An aspartate stands out in the proline-rich, largely nonpolar loop near the C terminus of the target, UPF0235 protein HOF85_09590 from an Acidiferrobacteraceae bacterium. Every structure and binding effect described here was computed, not measured.

Target sequence: MAEDLWLQAETDGSISLRVRVIPRSRQAGFGPVRTGRLVVRITRPPVDGKANQELLKTLASALGCKRAQLSIVQGVTTRDKTVRVATPPADLPVTAGALARYLGL

Starting design, an 86-residue helical minibinder: SFEAMLQALYLRAVRRTVESSQRLRRAYEEGRLSEEEVRRLQRRLDFASDRFIRRLRRLRRRHDGGGGEAEEAEEAEEEAEEEEEQ

Structure prediction before any mutation:
Amino acid sequence: MAEDLWLQAETDGSISLRVRVIPRSRQAGFGPVRTGRLVVRITRPPVDGKANQELLKTLASALGCKRAQLSIVQGVTTRDKTVRVATPPADLPVTAGALARYLGL
Amino acid sequence: SFEAMLQALYLRAVRRTVESSQRLRRAYEEGRLSEEEVRRLQRRLDFASDRFIRRLRRLRRRHDGGGGEAEEAEEAEEEAEEEEEQ
């Protein structure tokens, strides 16, 4: 149950992703899911919004979305964030297990 | 338009999936289902949702006019998978 909390789909078609950001990594990437959050590794430091910008770019690319569709709705200044995807593509899976497979986890 | 139709089908599937997942969670919280039962039912819901999304991908490809032979092969494979699930 807790391991599936990282994805919440809404009836309006949007989704929310609970993530744990690890900055200053050698390579950007995803996983694992831990404590109800998807780990997202990014390369930029957590300075001047650079980490947040890379996070959204990394998610947008992986999900097939435009950056403008993504926003950080919780945790703007912390490592544990919630990212909202307003209008995911019509072929994006909306359950945690299916989305994990889509992301290669 | 085709894109509007595709989006409407997607939203309907998403609503159904979300509402079904919410009902399962409520049943667990209210003690009507065990954790094992919720996990089993959620897996079935996940499978149905993924299958529907794959059908939407196929519909988009057919509309774009690309890969008629590939689409026919994919339809045959999907039909075989559905028979195995019975």
């Amino acid at each position: 149950m807790a391991e599936d909390l990282w994805l919440q789909a809404e009836t309006d078609g949007s989704i929310s992703l609970r993530v744990r950001v690890i900055p200053r990594s050698r390579q950007a990437g995803f996983g694992p899911v831990r404590t109800g959050r998807l780990v997202v590794r990014i390369t930029r430091p957590p300075v001047d919004g650079k980490a947040n910008q890379e996070l959204l770019k990394t998610l947008a690319s992986a999900l097939g979305c435009k950056r403008a569709q993504l926003s950080i709705v919780q945790g703007v200044t912390t490592r544990d964030k919630t990212v909202r995807v307003a209008t995911p593509p019509a072929d994006l899976p909306v359950t945690a297990g299916a989305l994990a497979r889509y992301l290669g986890l | 338009s085709f894109e509007a139709m595709l989006q409407a089908l997607y939203l309907r599937a998403v609503r159904r999936t979300v509402e079904s997942s919410q009902r399962l969670r409520r049943a667990y919280e209210e003690g009507r289902l065990s954790e094992e039962e919720v996990r089993r039912l959620q897996r079935r819901l996940d499978f149905a949702s993924d299958r529907f999304i794959r059908r939407l991908r196929r519909l988009r490809r057919r509309h774009d006019g690309g890969g008629g032979e590939a689409e026919e092969a994919e339809e045959a494979e999907e039909e075989a998978e559905e028979e195995e699930e019975q």

The starting design had no reliable predicted placement on the target. A script made each variant from the working design, meaning the best so far, and the edits were kept only if predicted binding improved.

## Variant 1: positions 10, 35 and 57

The edits were Y to F at position 10, E to H at position 35 and R to F at position 57. In the model, they appeared to leave the binder worse at binding the target. Helix 1 lost a hydroxyl and helix 2 two charged groups, but neither design docked convincingly, so contacts offered no explanation.

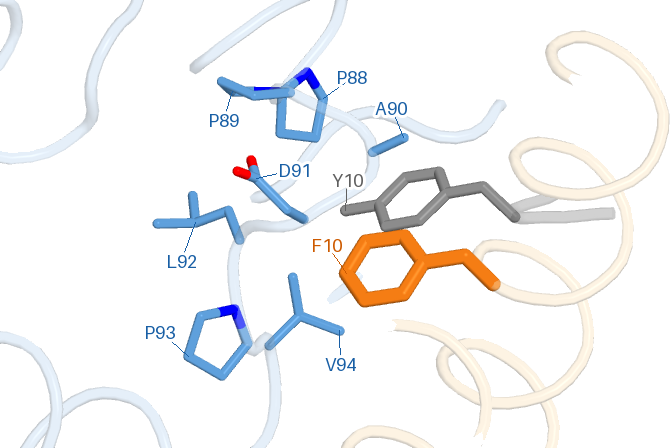
Y to F at position 10 near target P88 to V94, with the old side chain gray, the new one orange and target residues blue. These views use one predicted model apiece and draw its polar contacts as dashes; the description keeps to bonds found in a majority of the models.

## Variant 2: positions 10 and 18

With Y to A at position 10 and V to I at position 18, the predicted grip was looser than before. Helix 1 gave up an aromatic ring and gained a methyl group farther along. The binder's placement remained uncertain.

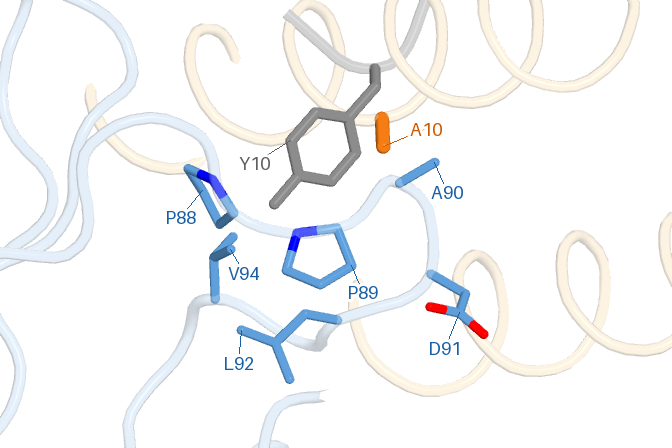
Y to A at position 10, with target P88, A90, D91 and V94.

## Variant 3: positions 18 and 49

With V to I at position 18 and S to L at position 49 in place, predicted binding fell. Extra hydrophobic bulk on helices 1 and 2 did not produce a dependable interface.

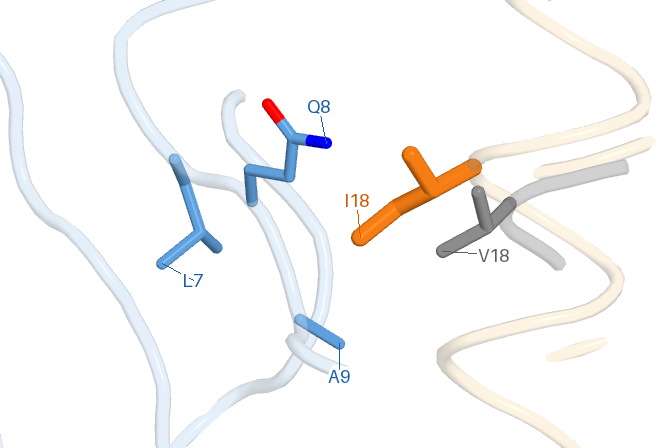
V to I at position 18 near target L7, Q8 and A9, with the old binder laid onto the new pose.

## Variant 4: positions 15 and 53

R to K at position 15 and I to L at position 53 appeared to make the modelled binder worse at binding. Both edits preserved charge and roughly preserved size, and there were still no trustworthy contacts to interpret.

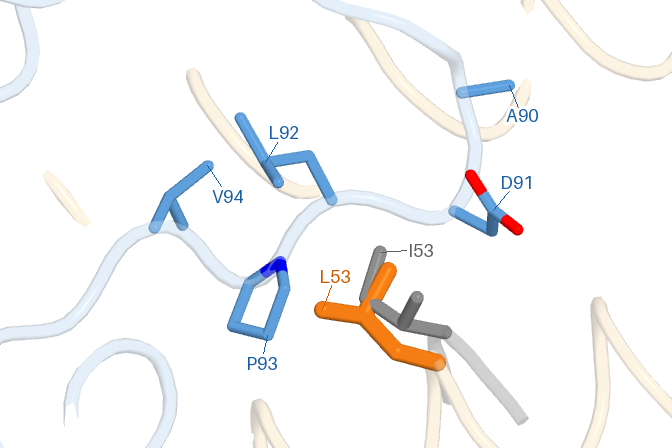
I to L at position 53, with target A90 to V94.

## Variant 5: positions 19 and 53

With E to L at position 19 and I to A at position 53, the predicted grip was far tighter, and this became the working design. The binder now had a well-defined pose, with its A53 on helix 2 nestled against target D91, L92 and P93. Binder L19, on helix 1, made no lasting target contact.

My inference is that alanine let the helix approach a loop that isoleucine had held at a distance. The edits came together, though, and leucine may have helped the binder's own fold.

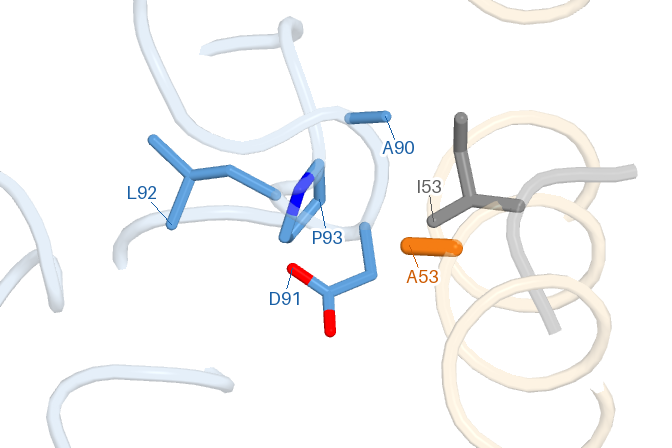
I to A at position 53, with target A90 to P93.

## Variant 6: positions 8 and 22

With A to E at position 8 and Q to E at position 22, predicted binding stayed about level, so neither was kept. Neither helix 1 position engaged the target consistently, before or after, which may be why the added charge mattered little.

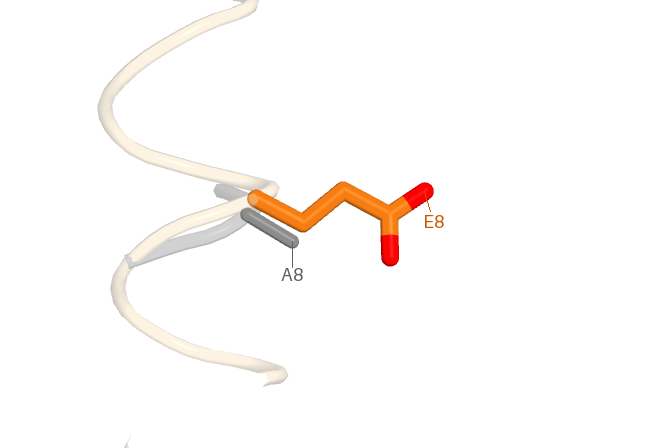
A to E at position 8, with no target residue near enough to draw.

## Variant 7: positions 46, 56 and 57

D to A at position 46, L to M at position 56 and R to N at position 57 left the binder much worse at binding in the model. On helix 2, D46 had hydrogen-bonded to target T95 and touched G97, whereas alanine only rested against T95. Binder R57 had formed a salt bridge and a backbone hydrogen bond with target D91; neutral asparagine could hydrogen-bond to that residue but could not pair with its charge.

Methionine kept the contacts of binder L56 with target A90 and D91, making the polar losses the likelier cause. Farther away, binder T17 left target V94, and binder V38 left target M1.

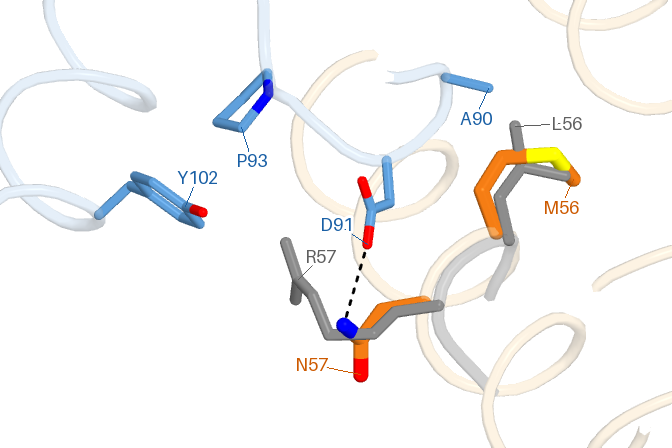
R to N at position 57 and L to M at position 56, with target A90, D91, P93 and Y102.

## Variant 8: positions 15, 42 and 45

R to E at position 15, Q to H at position 42 and L to E at position 45 made the predicted grip far looser. Binder R15 had lain against target T11 and hydrogen-bonded to its backbone. Glutamate, shorter and unable to donate that bond, lost touch.

Binder H42 gained contact with target M1 and a hydrogen bond to D4, while position 45 still only grazed target T95. Losing the arginine and adding acids near an acidic target surface may have outweighed that gain.

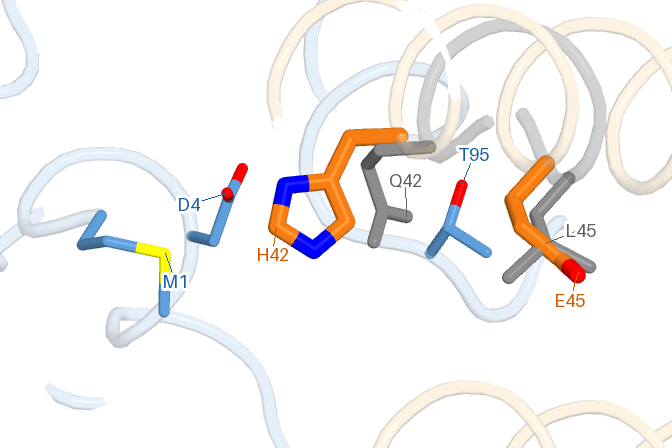
Q to H at position 42 and L to E at position 45, with target M1, D4 and T95.

## Variant 9: positions 10 and 11

With Y to M at position 10 and L to M at position 11, predicted binding fell sharply. Binder Y10 had hydrogen-bonded to the backbone of target G13 while lying against G13, P88, A90 and V94, bridging separate loops. Methionine, lacking both ring and hydroxyl, reached only A90.

Binder M11 pressed more closely on target D12 and G13 than leucine had. However, binder R15 lost its packing with target T11, binder A53 its packing with target D91, and binder R57 its salt bridge. This suggests that the tyrosine helped seat the whole interface.

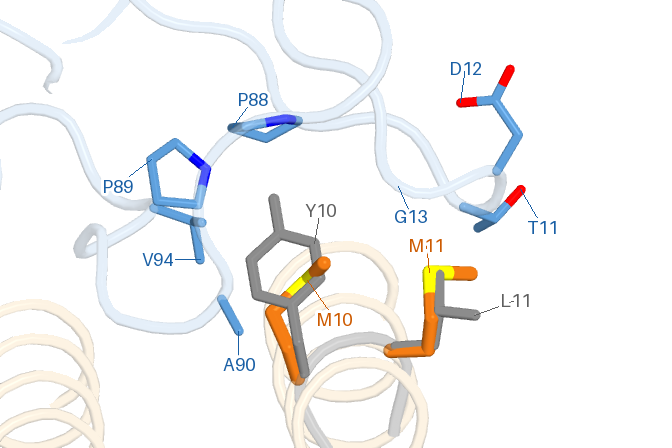
Y to M at position 10 and L to M at position 11, with target T11 to G13, P88, A90 and V94.

## Variant 10: positions 6 and 11

L to M at position 6 and L to A at position 11 appeared to leave the modelled binder much worse at binding. Binder M6 settled against target A90, which leucine had only brushed, while binder A11 lost a faint contact with target T11, D12 and G13. Such small shifts did not account for so large a drop.

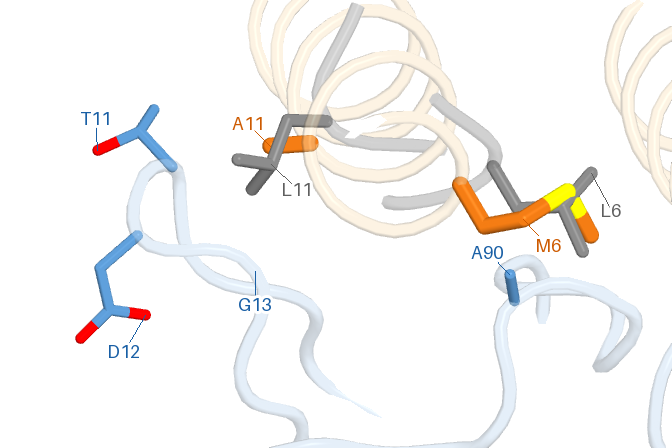
L to A at position 11 and L to M at position 6, with target T11 to G13 and A90.

## Variant 11: positions 53 and 60

With A to G at position 53 and R to L at position 60, the predicted grip was far looser, and the pose became unreliable. Glycine removed the methyl group facing the target loop and tends to destabilize helices. Leucine could not replace the salt bridge from binder R60 to target D91. Either loss could have been responsible.

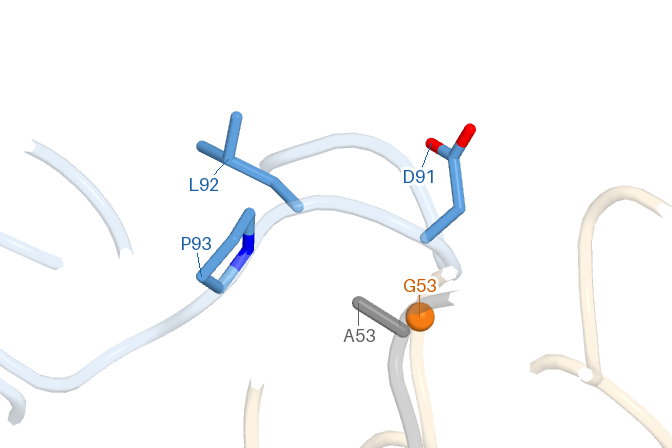
A to G at position 53, with target D91, L92 and P93.

## Variant 12: positions 8, 47 and 71

With A to E at position 8, F to R at position 47 and E to D at position 71, predicted binding rose, and this became the working design. These positions, on helices 1, 2 and 3 respectively, had no persistent target contact before or after. Replacing phenylalanine with a polar, helix-friendly residue might have suited the binder's surface, but the contacts did not explain the gain.

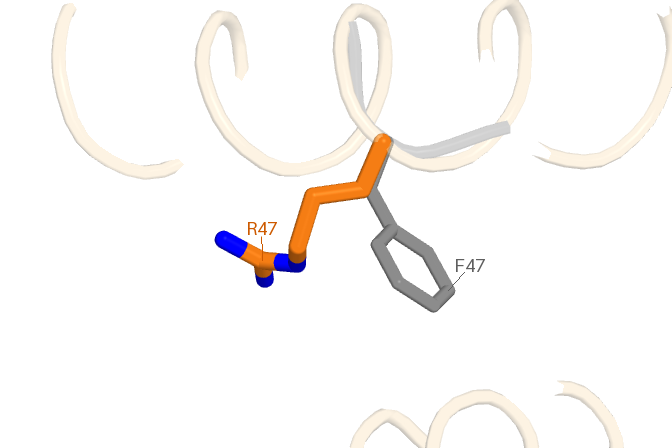
F to R at position 47, with no target residue near enough to draw.

## Variant 13: positions 6, 15 and 53

L to R at position 6, R to K at position 15 and A to N at position 53 made the binder much worse at binding in the model. No clear pose survived. Asparagine probably crowded target D91 and P93, where alanine had fitted. Lysine may also have missed the backbone of target T11, and the new arginine put a charge near nonpolar target A90.

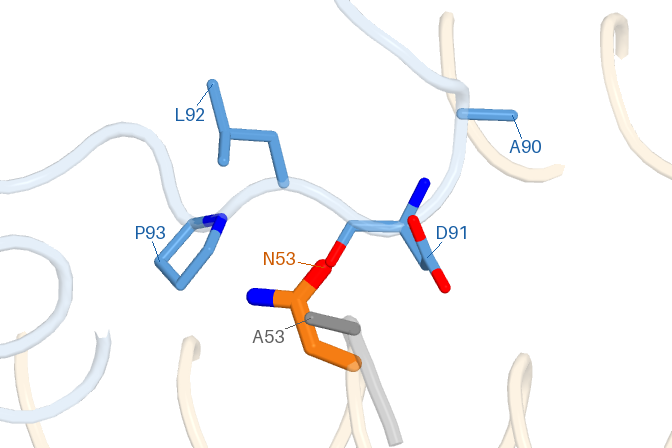
A to N at position 53, with target A90 to P93.

## Variant 14: positions 6, 49 and 53

L to I at position 6, S to K at position 49 and A to L at position 53 loosened the predicted grip greatly. The binder no longer docked convincingly. Its S49 had hydrogen-bonded to the backbone of target V94, one helical turn from its A53. Longer side chains at both positions plausibly pushed helix 2 off the loop, whereas position 6 had been peripheral.

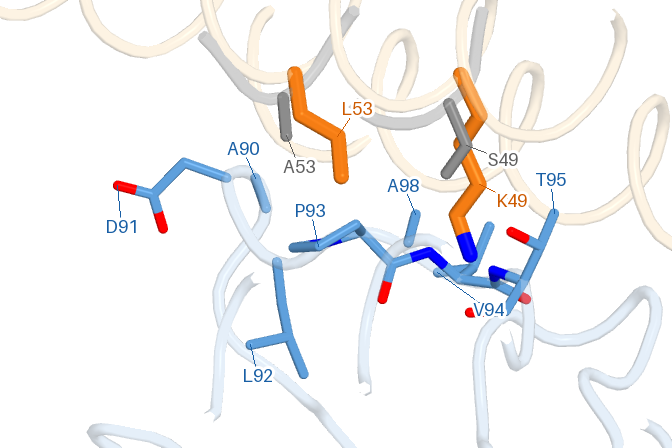
S to K at position 49 and A to L at position 53 near target A90 to T95, with the variant laid onto the earlier design's pose.

## Variant 15: positions 10, 49 and 53

With Y to F at position 10, S to L at position 49 and A to I at position 53, predicted binding fell steeply. Placement was again uncertain. The edits removed the hydroxyls that had bonded to the backbone of target G13 and V94, and restored the bulky starting residue at binder position 53. Their effects could not be separated.

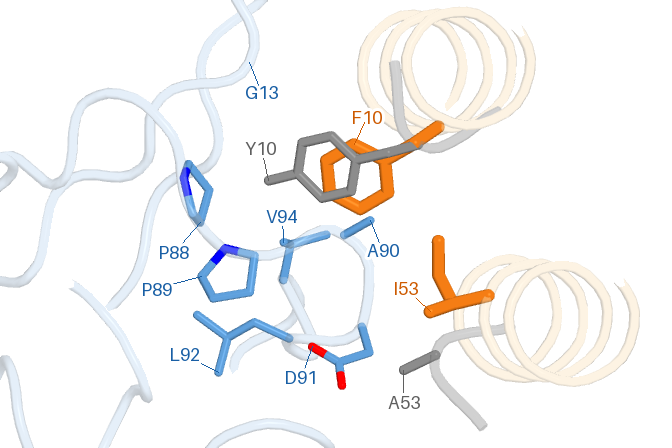
Y to F at position 10 and A to I at position 53, with target G13, A90, D91 and V94.

## Variant 16: positions 11 and 46

L to Q at position 11 and D to Y at position 46 appeared to leave the modelled binder far worse at binding, with no settled pose. Tyrosine may have been too large for the spot beside target T95 and G97 where aspartate had hydrogen-bonded. Binder L11 had made only light contact, but every variant replacing it fared poorly, so it could also have mattered.

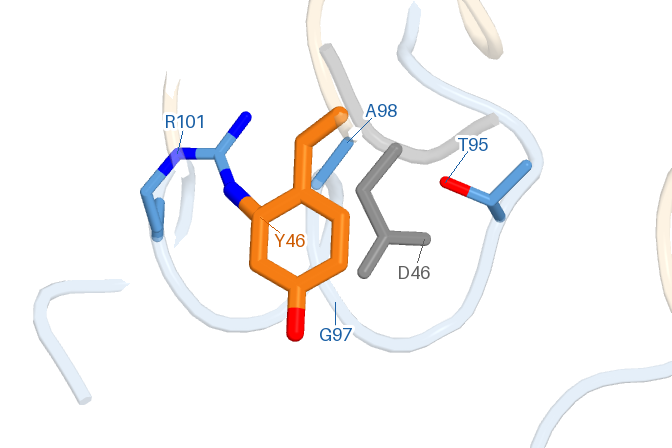
D to Y at position 46, with target T95, G97, A98 and R101.

## Variant 17: positions 15, 49 and 57

With R to F at position 15, S to W at position 49 and R to N at position 57, the predicted grip was much looser. The pose could no longer be trusted. Gone were the side chains that had bonded to the backbone of target T11 and V94 and paired with the charge of D91. Tryptophan probably also lacked room.

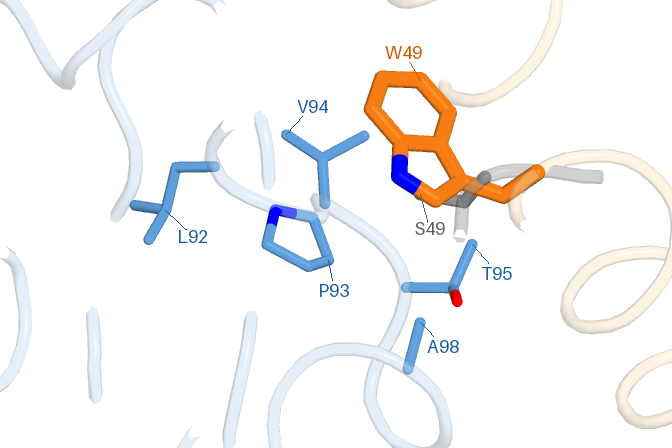
S to W at position 49, with target L92 to T95 and A98.

## Variant 18: positions 15 and 46

With R to Y at position 15 and D to E at position 46, predicted binding dropped heavily, leaving no dependable pose. Glutamate kept the charge, but its extra length may have spoiled the hydrogen bond to target T95. Tyrosine was also an unlikely substitute for arginine's flexible reach to target T11.

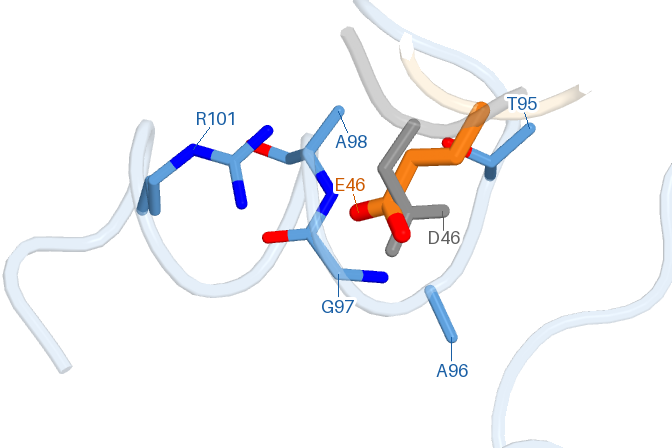
D to E at position 46, with target T95 to A98 and R101.

## What the predictions favor

Variant 12 was the best design overall, with a confidently modelled interface and far better predicted binding than the start. It carried A to E at position 8, E to L at position 19, F to R at position 47, I to A at position 53 and E to D at position 71.

Final sequence: SFEAMLQELYLRAVRRTVLSSQRLRRAYEEGRLSEEEVRRLQRRLDRASDRFARRLRRLRRRHDGGGGEADEAEEAEEEAEEEEEQ

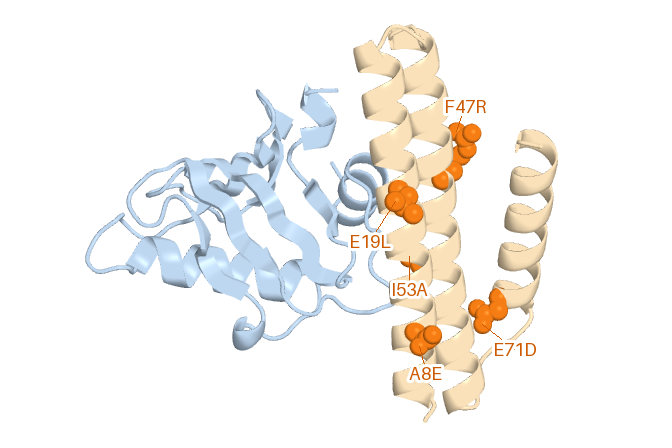
The final complex, with the target pale blue, the binder pale orange and side chains that differ from the start as orange spheres.

The predictions favored a helix lying close along target A90 to G97. On the binder, that meant a small alanine at 53 against target D91 and P93, serine at 49 for the V94 backbone and a short acid at 46 for T95. Binder L56 supplied nonpolar packing against target A90 and D91, and R57 paired with that aspartate's charge, as R60 had in variant 5.

On helix 1, they favored tyrosine at 10, bonding to target G13 while covering A90 and V94, and arginine at 15 for the T11 backbone. Binder V14 and T17 added compact packing on target V94, binder V18 on target A9 to T11, and binder Y28 on target M1.

Every variant combined edits, so these preferences are inferences. The predictions argued against bulk at binder positions 46, 49 and 53, glycine at 53, replacing L11, and trading the polar contacts of Y10, R15 or R57 for extra packing at the interface's edge.